Biochemist: The target is a NUDIX domain-containing protein from the Bacteroidota/Chlorobiota group.

Target sequence: MKKLIDAYIYRESSNEIEFLILQRAKDRIYADQWRMVGGKVKQNEEYAHAALREIEEEVQLRPSFFWVVPSINTFFEDKTNQILHIPAFAAKAPGTFSPILDDEHKRYKWIHISEVSDYIFWPEQQRLMVLIANIVEKKQIVSEWIIKY

Starting minibinder sequence: PSRSKSFNDELDRLMERLSMRRRYTQRRFRKVYREVIDAAEGSGNSELTEALKRAFALIFEELQALFDELEELIEALKRQ

Co-folded model of the target and the binder:
Amino acid sequence: MKKLIDAYIYRESSNEIEFLILQRAKDRIYADQWRMVGGKVKQNEEYAHAALREIEEEVQLRPSFFWVVPSINTFFEDKTNQILHIPAFAAKAPGTFSPILDDEHKRYKWIHISEVSDYIFWPEQQRLMVLIANIVEKKQIVSEWIIKY
Amino acid sequence: PSRSKSFNDELDRLMERLSMRRRYTQRRFRKVYREVIDAAEGSGNSELTEALKRAFALIFEELQALFDELEELIEALKRQ
Repeated sequence: MKKLIDAYIYRESSNEIEFLILQRAKDRIYADQWRMVGGKVKQNEEYAHAALREIEEEVQLRPSFFWVVPSINTFFEDKTNQILHIPAFAAKAPGTFSPILDDEHKRYKWIHISEVSDYIFWPEQQRLMVLIANIVEKKQIVSEWIIKY
Repeated sequence: PSRSKSFNDELDRLMERLSMRRRYTQRRFRKVYREVIDAAEGSGNSELTEALKRAFALIFEELQALFDELEELIEALKRQ
């Protein structure tokens, strides 16, 4: 069974939340598409560890605050006849952070929640970004979701 | 005969070469970044480590801006 994670990197300013999205390099699968950090979980690797590893590998960030989103991206993939379950993690970037990208990505952008539908086409990822923004804005992060590392 | 398919084919090849150079530059930059930051973290001087991170990030952003401008120029030439 394929094990994947998505990591939603955000920053806060005043009353607003922005999400980090990355543009794939031209000569890669899904060229020029915008997406958040994500990838495969390695053999014998925990999901949270995979999320932190992908964050470090793709953008060189050690999050100031890291938590599991209380919702999972679940969908049926007809081609493989599988139900996929993709855990979501949220990672707060410190205010001084600027990404240093791996060679799989050529650009980054910080987008406001109001811009998500202009860049992110998968409905479940849009939903999770809205969910994260609401939880953060209302200060509703539950202590059991916080990951110490 | 105007700036024809042949000229746009050359611009496409130039864009491909630029994209390959961009990726190579990013890979080498990251390698140096990781080596320097790992050494700085190993020293235990957190103030120096954060200053180096800021310096590398600034340089990286300037490099990306240059590549962005070059790609934009090529695309503008194709629209003429």

Structural biologist: All structures and outcomes here come from a computational model, so they are plausible predictions that no experiment has checked.

Biochemist: Does the binder's E61→Q variant show higher predicted affinity than the starting design?

Structural biologist: Yes, higher, so it becomes the working design. On helix 2, Q61 hydrogen-bonds to target S98 and Y108, just as the glutamate does. Both partners are uncharged, so an amide may serve them without the cost of partly burying a charge.

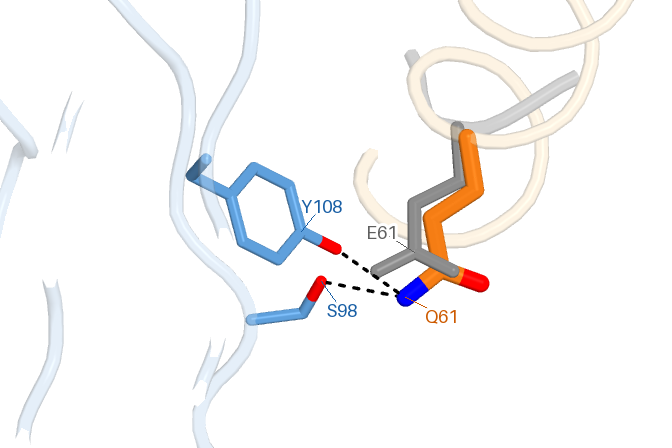
E61→Q beside target S98 and Y108, with the old side chain gray, the new one orange and target residues blue. Only one of the repeated predictions is pictured each time, with dashes for its possible hydrogen bonds; a bond that most other predictions lack is treated as absent in the text.

Biochemist: Assume A57→I and F60→M are introduced. Is binding predicted to drop?

Structural biologist: Yes, sharply, with no reliable pose. On helix 2, A57 grazes target S98 and I100, while F60 rests against target I100 and L101. Isoleucine may crowd the first site, or flexible methionine may replace the ring poorly.

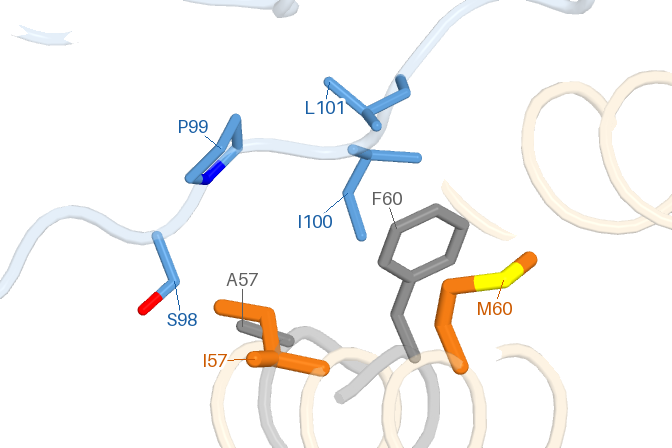
F60→M and A57→I near target S98, P99, I100 and L101.

Biochemist: Is the variant with S19→I, F56→M and Q64→L a predicted improvement over the working design?

Structural biologist: Yes, an improvement, and all three are kept. Position 19 loses its faint contact with target K26 and D27, and position 56 still only brushes target I100. Position 64 trades a hydrogen bond to the target's K106 backbone for light contact with K106 and L101. Two salt bridges also vanish elsewhere, so the contacts don't explain the gain.

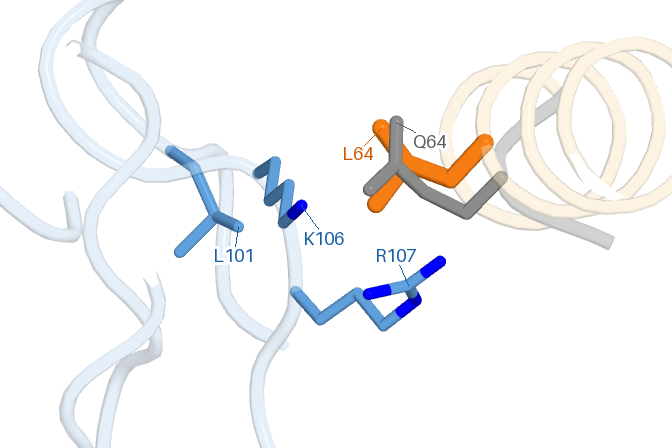
Q64→L near target L101, K106 and R107.

Biochemist: Do Q26→A, R30→K and Y33→E reduce the binder's predicted affinity?

Structural biologist: Yes, it seems to fall steeply, and the model finds no convincing pose. All three lie on helix 1. In the working design, Q26 hydrogen-bonds to the target backbone at D102 and H105, R30 does so at E57, and Y33 lies against target Q60 and I100. Alanine cannot make those bonds and glutamate lacks the ring's surface, but the blame cannot be divided.

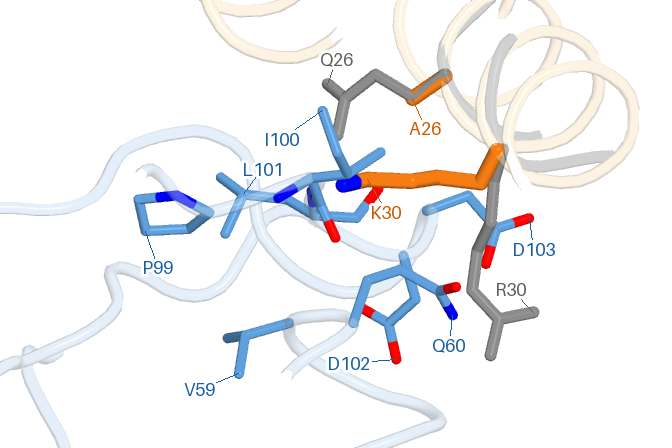
R30→K and Q26→A laid onto the earlier pose, near target Q60 and I100 to D103.

Biochemist: Does the D68→E and L70→K variant show enhanced affinity in the model?

Structural biologist: Yes, enhanced, and both carry forward. E68 on helix 2 keeps the aspartate's salt bridge to target R107, while position 70 has no lasting target contact either way. Binder Q26 and R30 gain backbone hydrogen bonds to target L101 and I100, though R22 loses one to target K106. The longer acid may let the binder settle differently, but it isn't tested alone.

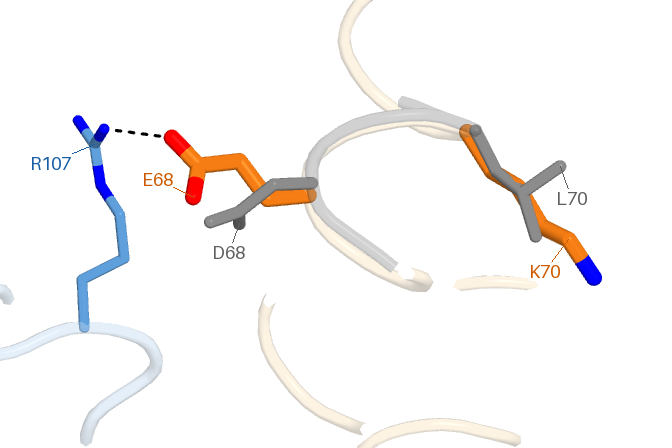
D68→E and L70→K, shown with target R107.

Biochemist: With N8→R and R23→K, is binding predicted to drop?

Structural biologist: No, it is predicted to stay level, and the working design stands. Position 8 stays clear of the target. On helix 1, R23 bridges to target D27 and D103 but sits near the target's positive R28. Lysine gives up the D103 bridge and avoids that repulsion, which may even out.

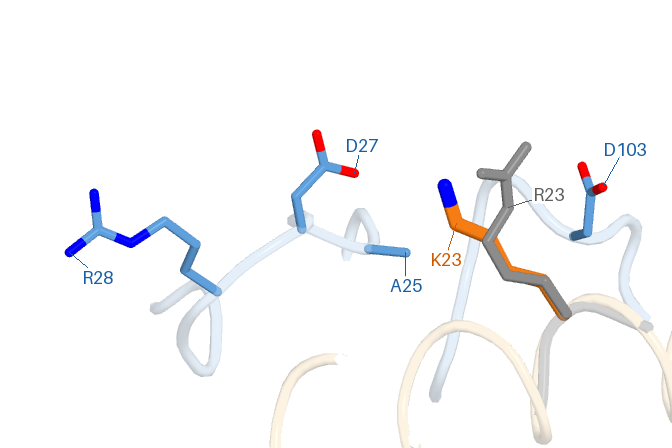
R23→K among target A25, D27, R28 and D103.

Biochemist: Is the R22→K and E75→D variant expected to be an improvement?

Structural biologist: No, it's a long step backward, with no dependable pose. R22 on helix 1 pairs with target D27 and leans on K106; E75 on helix 2 pairs with target K26. Both substitutions preserve charge, so reach or shape presumably matters at one site at least.

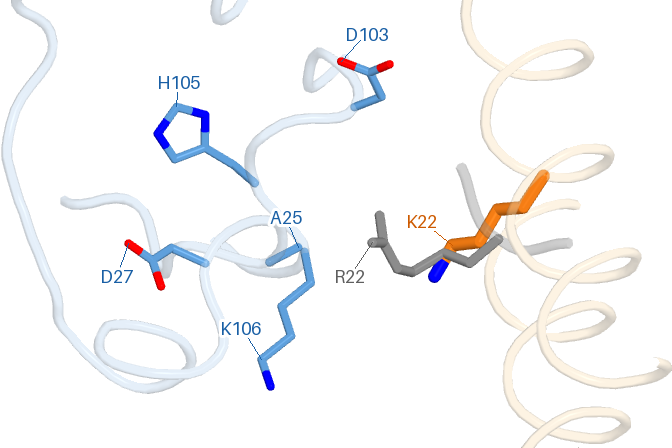
R22→K near target D27, D103, H105 and K106.

Biochemist: Do Q26→R, R27→N and A57→Y lower the computed affinity?

Structural biologist: Yes, it seems far lower, and the placement is uncertain. Binder Q26 bonds to the target backbone at L101, D102 and H105, and R27 pairs with target D103. Arginine cannot copy the amide's mix of donor and acceptor, asparagine lacks the charge, and tyrosine may be too large beside target S98. Any of these could be responsible.

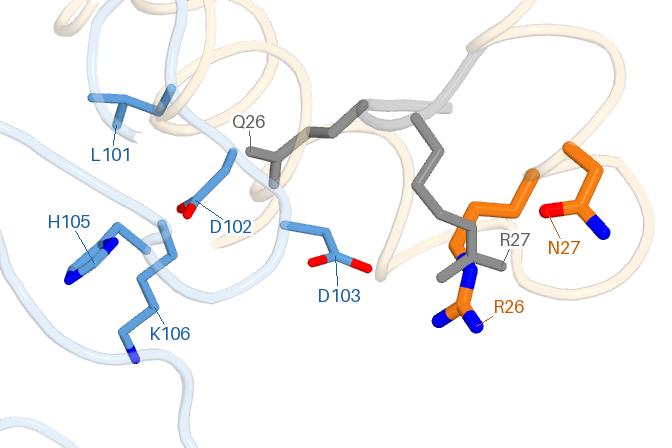
Q26→R and R27→N laid onto the earlier pose, near target L101 to D103, H105 and K106.

Biochemist: Does the L64→T and E68→K variant show enhanced predicted affinity?

Structural biologist: No, greatly diminished, without a trustworthy pose. In the working design, L64 sits against target L101 and E68 pairs with target R107. Threonine offers less nonpolar surface, and lysine would bring a positive charge to the target's K106 and R107, where repulsion is likely.

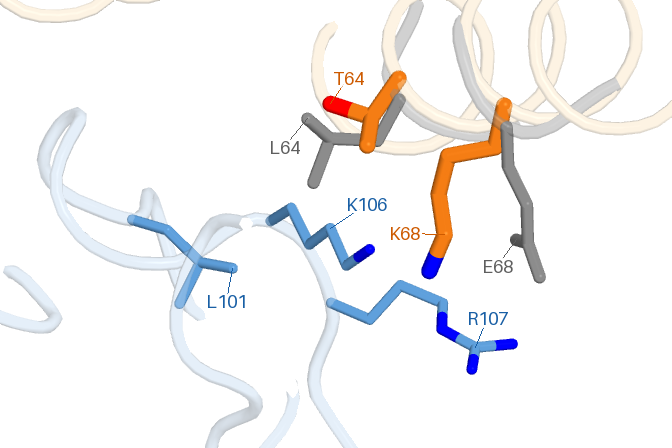
E68→K and L64→T laid onto the earlier pose, near target L101, K106 and R107.

Biochemist: Suppose R27→Y and E75→Q go in. Is binding predicted to weaken?

Structural biologist: Yes, by a lot. The salt bridges from R27 to target D103 and from E75 to target K26 both disappear, and neither neutral replacement finds a stable contact. Losing complementary charge is the likely cause.

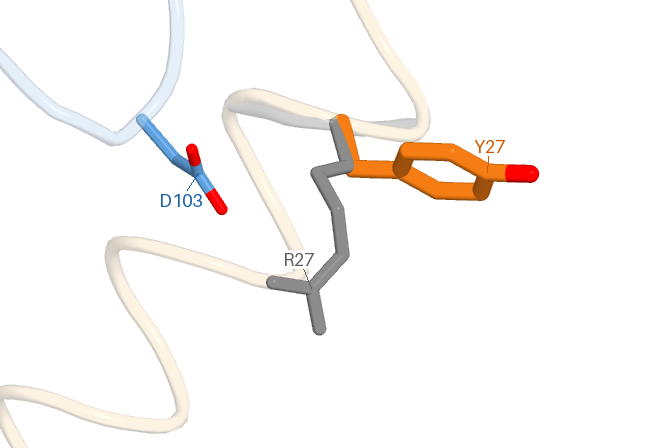
R27→Y beside target D103.

Biochemist: Is F60→L with E75→L a predicted improvement?

Structural biologist: No, it's a step backward. Leucine at 60 still meets target I100 but no longer L101, and binder L64 loses L101 too. L75 cannot pair with target K26. The previous variant also loses that bridge and fares worse, which suggests R27 matters in its own right.

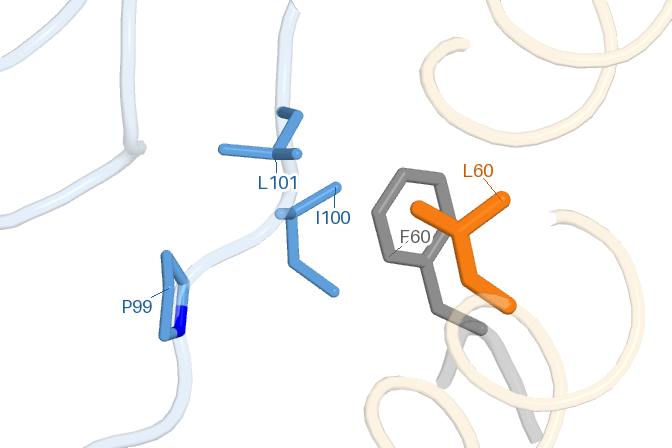
F60→L near target P99, I100 and L101.

Biochemist: Do R54→K and E75→D reduce the modelled affinity?

Structural biologist: No, it seems steady, and neither is adopted. Position 54 on helix 2 loses only a glancing contact with target T96, and D75 keeps the bridge to target K26. Since aspartate is tolerated here, R22→K is the likelier cause of that earlier pair's large loss.

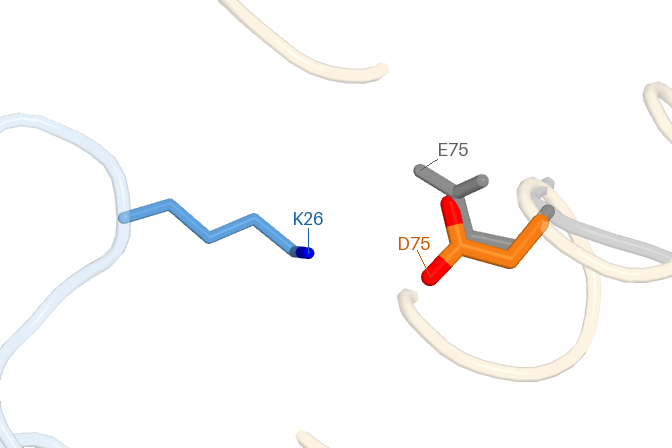
E75→D beside target K26.

Biochemist: Does the Q61→W variant show enhanced affinity in the prediction?

Structural biologist: No, diminished. Q61 hydrogen-bonds to target S98 and Y108. With tryptophan the binder adopts another pose, where W61 lies against target Q33, F121 and W122 and bonds to the Y119 backbone. The large ring may fit the original site poorly, and its new contacts apparently don't compensate.

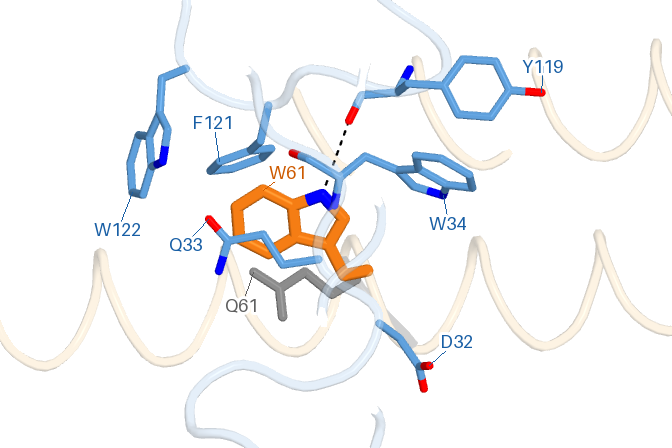
Q61→W with the old binder laid onto the new pose, near target Q33, Y119, F121 and W122.

Biochemist: Assume R23→K and R30→V are introduced. Is binding predicted to drop?

Structural biologist: No, it is predicted to rise, and this becomes the working design. K23 keeps the bridges to target D27 and D103, adds a hydrogen bond to the D103 backbone and avoids target R28. V30 retains contact with target Q60 but gives up the arginine's backbone bonds to target E57 and I100. R23→K brings no gain when paired with N8→R, so the smaller valine may help the helix seat itself, though it isn't isolated.

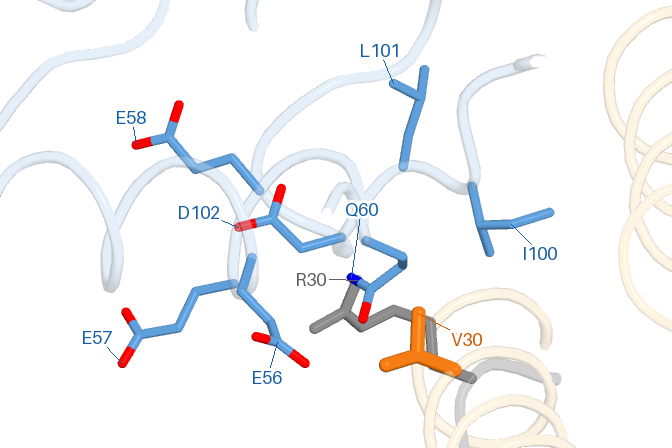
R30→V near target E57, Q60, I100 and D102.

Biochemist: Is the E41→N and F60→Q variant an improvement in the model?

Structural biologist: Yes, an improvement, and both are kept. Position 41 on helix 1 loses a salt bridge to target R62. The binder's new Q60 lies against target I100 and L101, as phenylalanine does, and adds a hydrogen bond to the L101 backbone. That combination plausibly suits a loop offering both nonpolar side chains and exposed backbone. Meanwhile binder Q61 exchanges its hydrogen bonds for packing against target Y108.

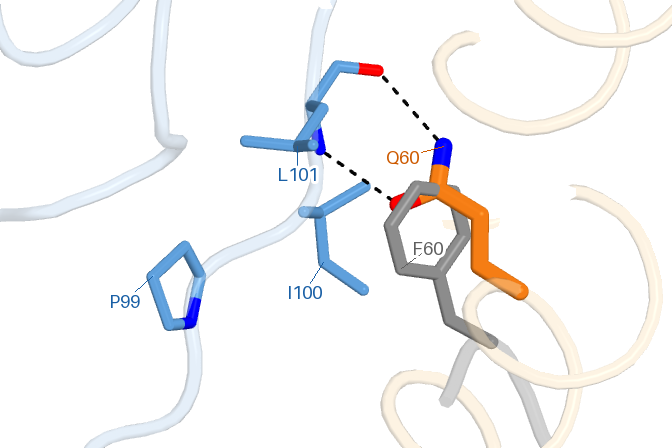
F60→Q near target P99, I100 and L101.

Biochemist: Do R22→Y and Q60→F in the binder reduce predicted affinity?

Structural biologist: Yes, it seems to fall heavily, with no clear pose. Binder R22 now hydrogen-bonds to the target's D103 backbone, and binder Q60 to the L101 backbone. Phenylalanine cannot make that bond, but earlier designs accommodate it, so I suspect the loss of R22 more.

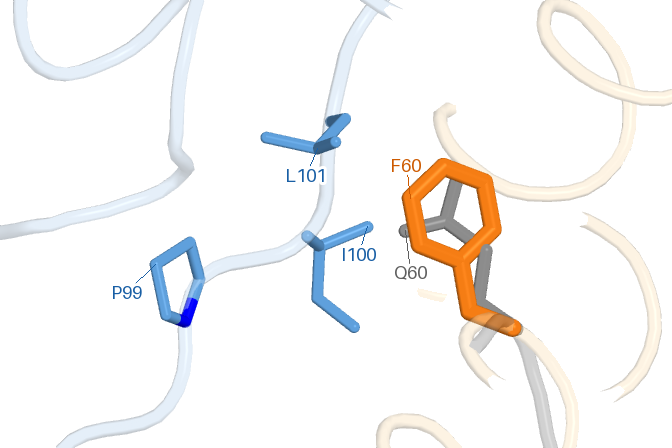
Q60→F laid onto the earlier pose, near target P99, I100 and L101.

Biochemist: Does the variant with Y33→K, E50→T and Q60→I show enhanced predicted affinity?

Structural biologist: No, much diminished, and the model cannot place it reliably. Binder Y33 covers target Q60 and I100, while E50 only skims target T96. Lysine removes the ring, and isoleucine at binder position 60 cannot bond to the target's L101 backbone. Both variants that replace Y33 fare badly, though each carries other substitutions.

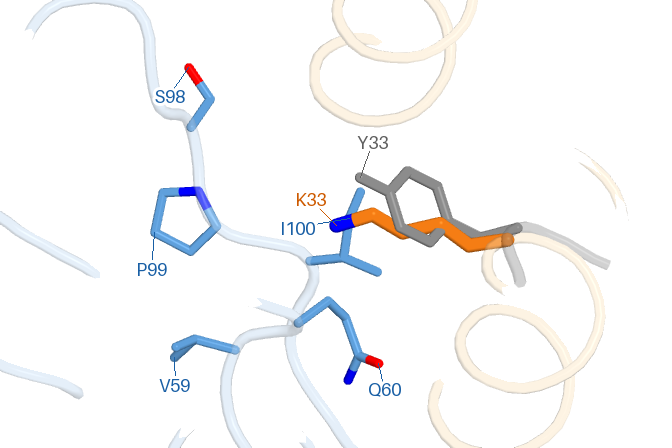
Y33→K laid onto the earlier pose, near target Q60, S98 and I100.

Biochemist: With M20→E and E68→D, is binding predicted to drop?

Structural biologist: No, it is predicted to stay level, so the working design is unchanged. Position 20 on helix 1 has no consistent target contact either way. E68 bridges to target K106 and R107, whereas the shorter aspartate scarcely reaches them. A nearby negative charge may be enough.

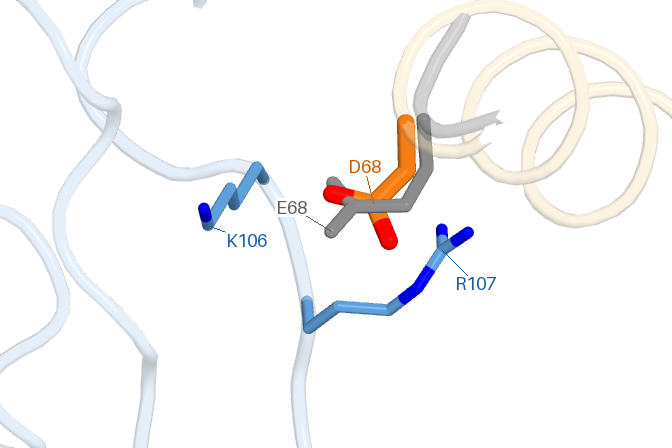
E68→D beside target K106 and R107.

Biochemist: Which design is best overall?

Structural biologist: The one reached with E41→N and F60→Q, which also carries S19→I, R23→K, R30→V, F56→M, E61→Q, Q64→L, D68→E and L70→K. It is predicted to bind far better than the start, with a confidently modelled interface.

Final sequence: PSRSKSFNDELDRLMERLIMRRKYTQRRFVKVYREVIDAANGSGNSELTEALKRAMALIQQELLALFEEKEELIEALKRQ

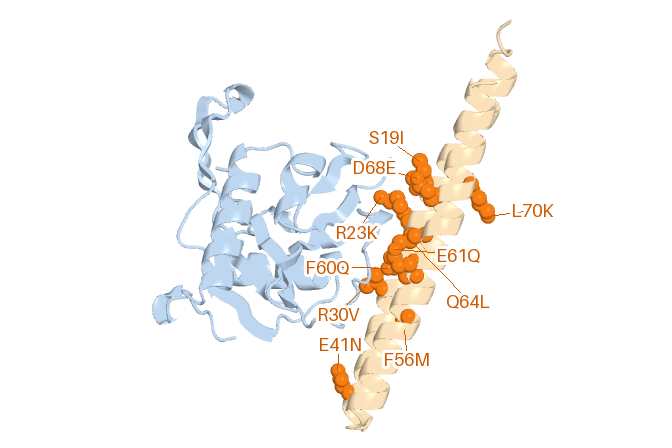
The final complex, with the target pale blue, the binder pale orange and side chains that differ from the start as orange spheres.

Biochemist: What does this target want from a binder?

Structural biologist: The predictions favor a close fit along the target's loop from S98 to H105. On binder helix 1, that means R22, K23 and R27 around target D103, the Q26 amide bonding to the loop's backbone, and aromatic F29 and Y33 against target I100. Valine suffices at binder position 30, and R34 hydrogen-bonds to target Q60.

On binder helix 2, they favor small A57 beside target S98, glutamine at 60 for packing and a backbone bond at target L101, glutamine at 61 against target Y108, and an acid at 68 facing target K106 and R107.

They disfavor tryptophan at binder position 61. Less certainly, because these substitutions come in groups, they argue against replacing R22, even with lysine, against losing Q26, R27 or Y33, and against bulk at 57 or a positive charge at 68.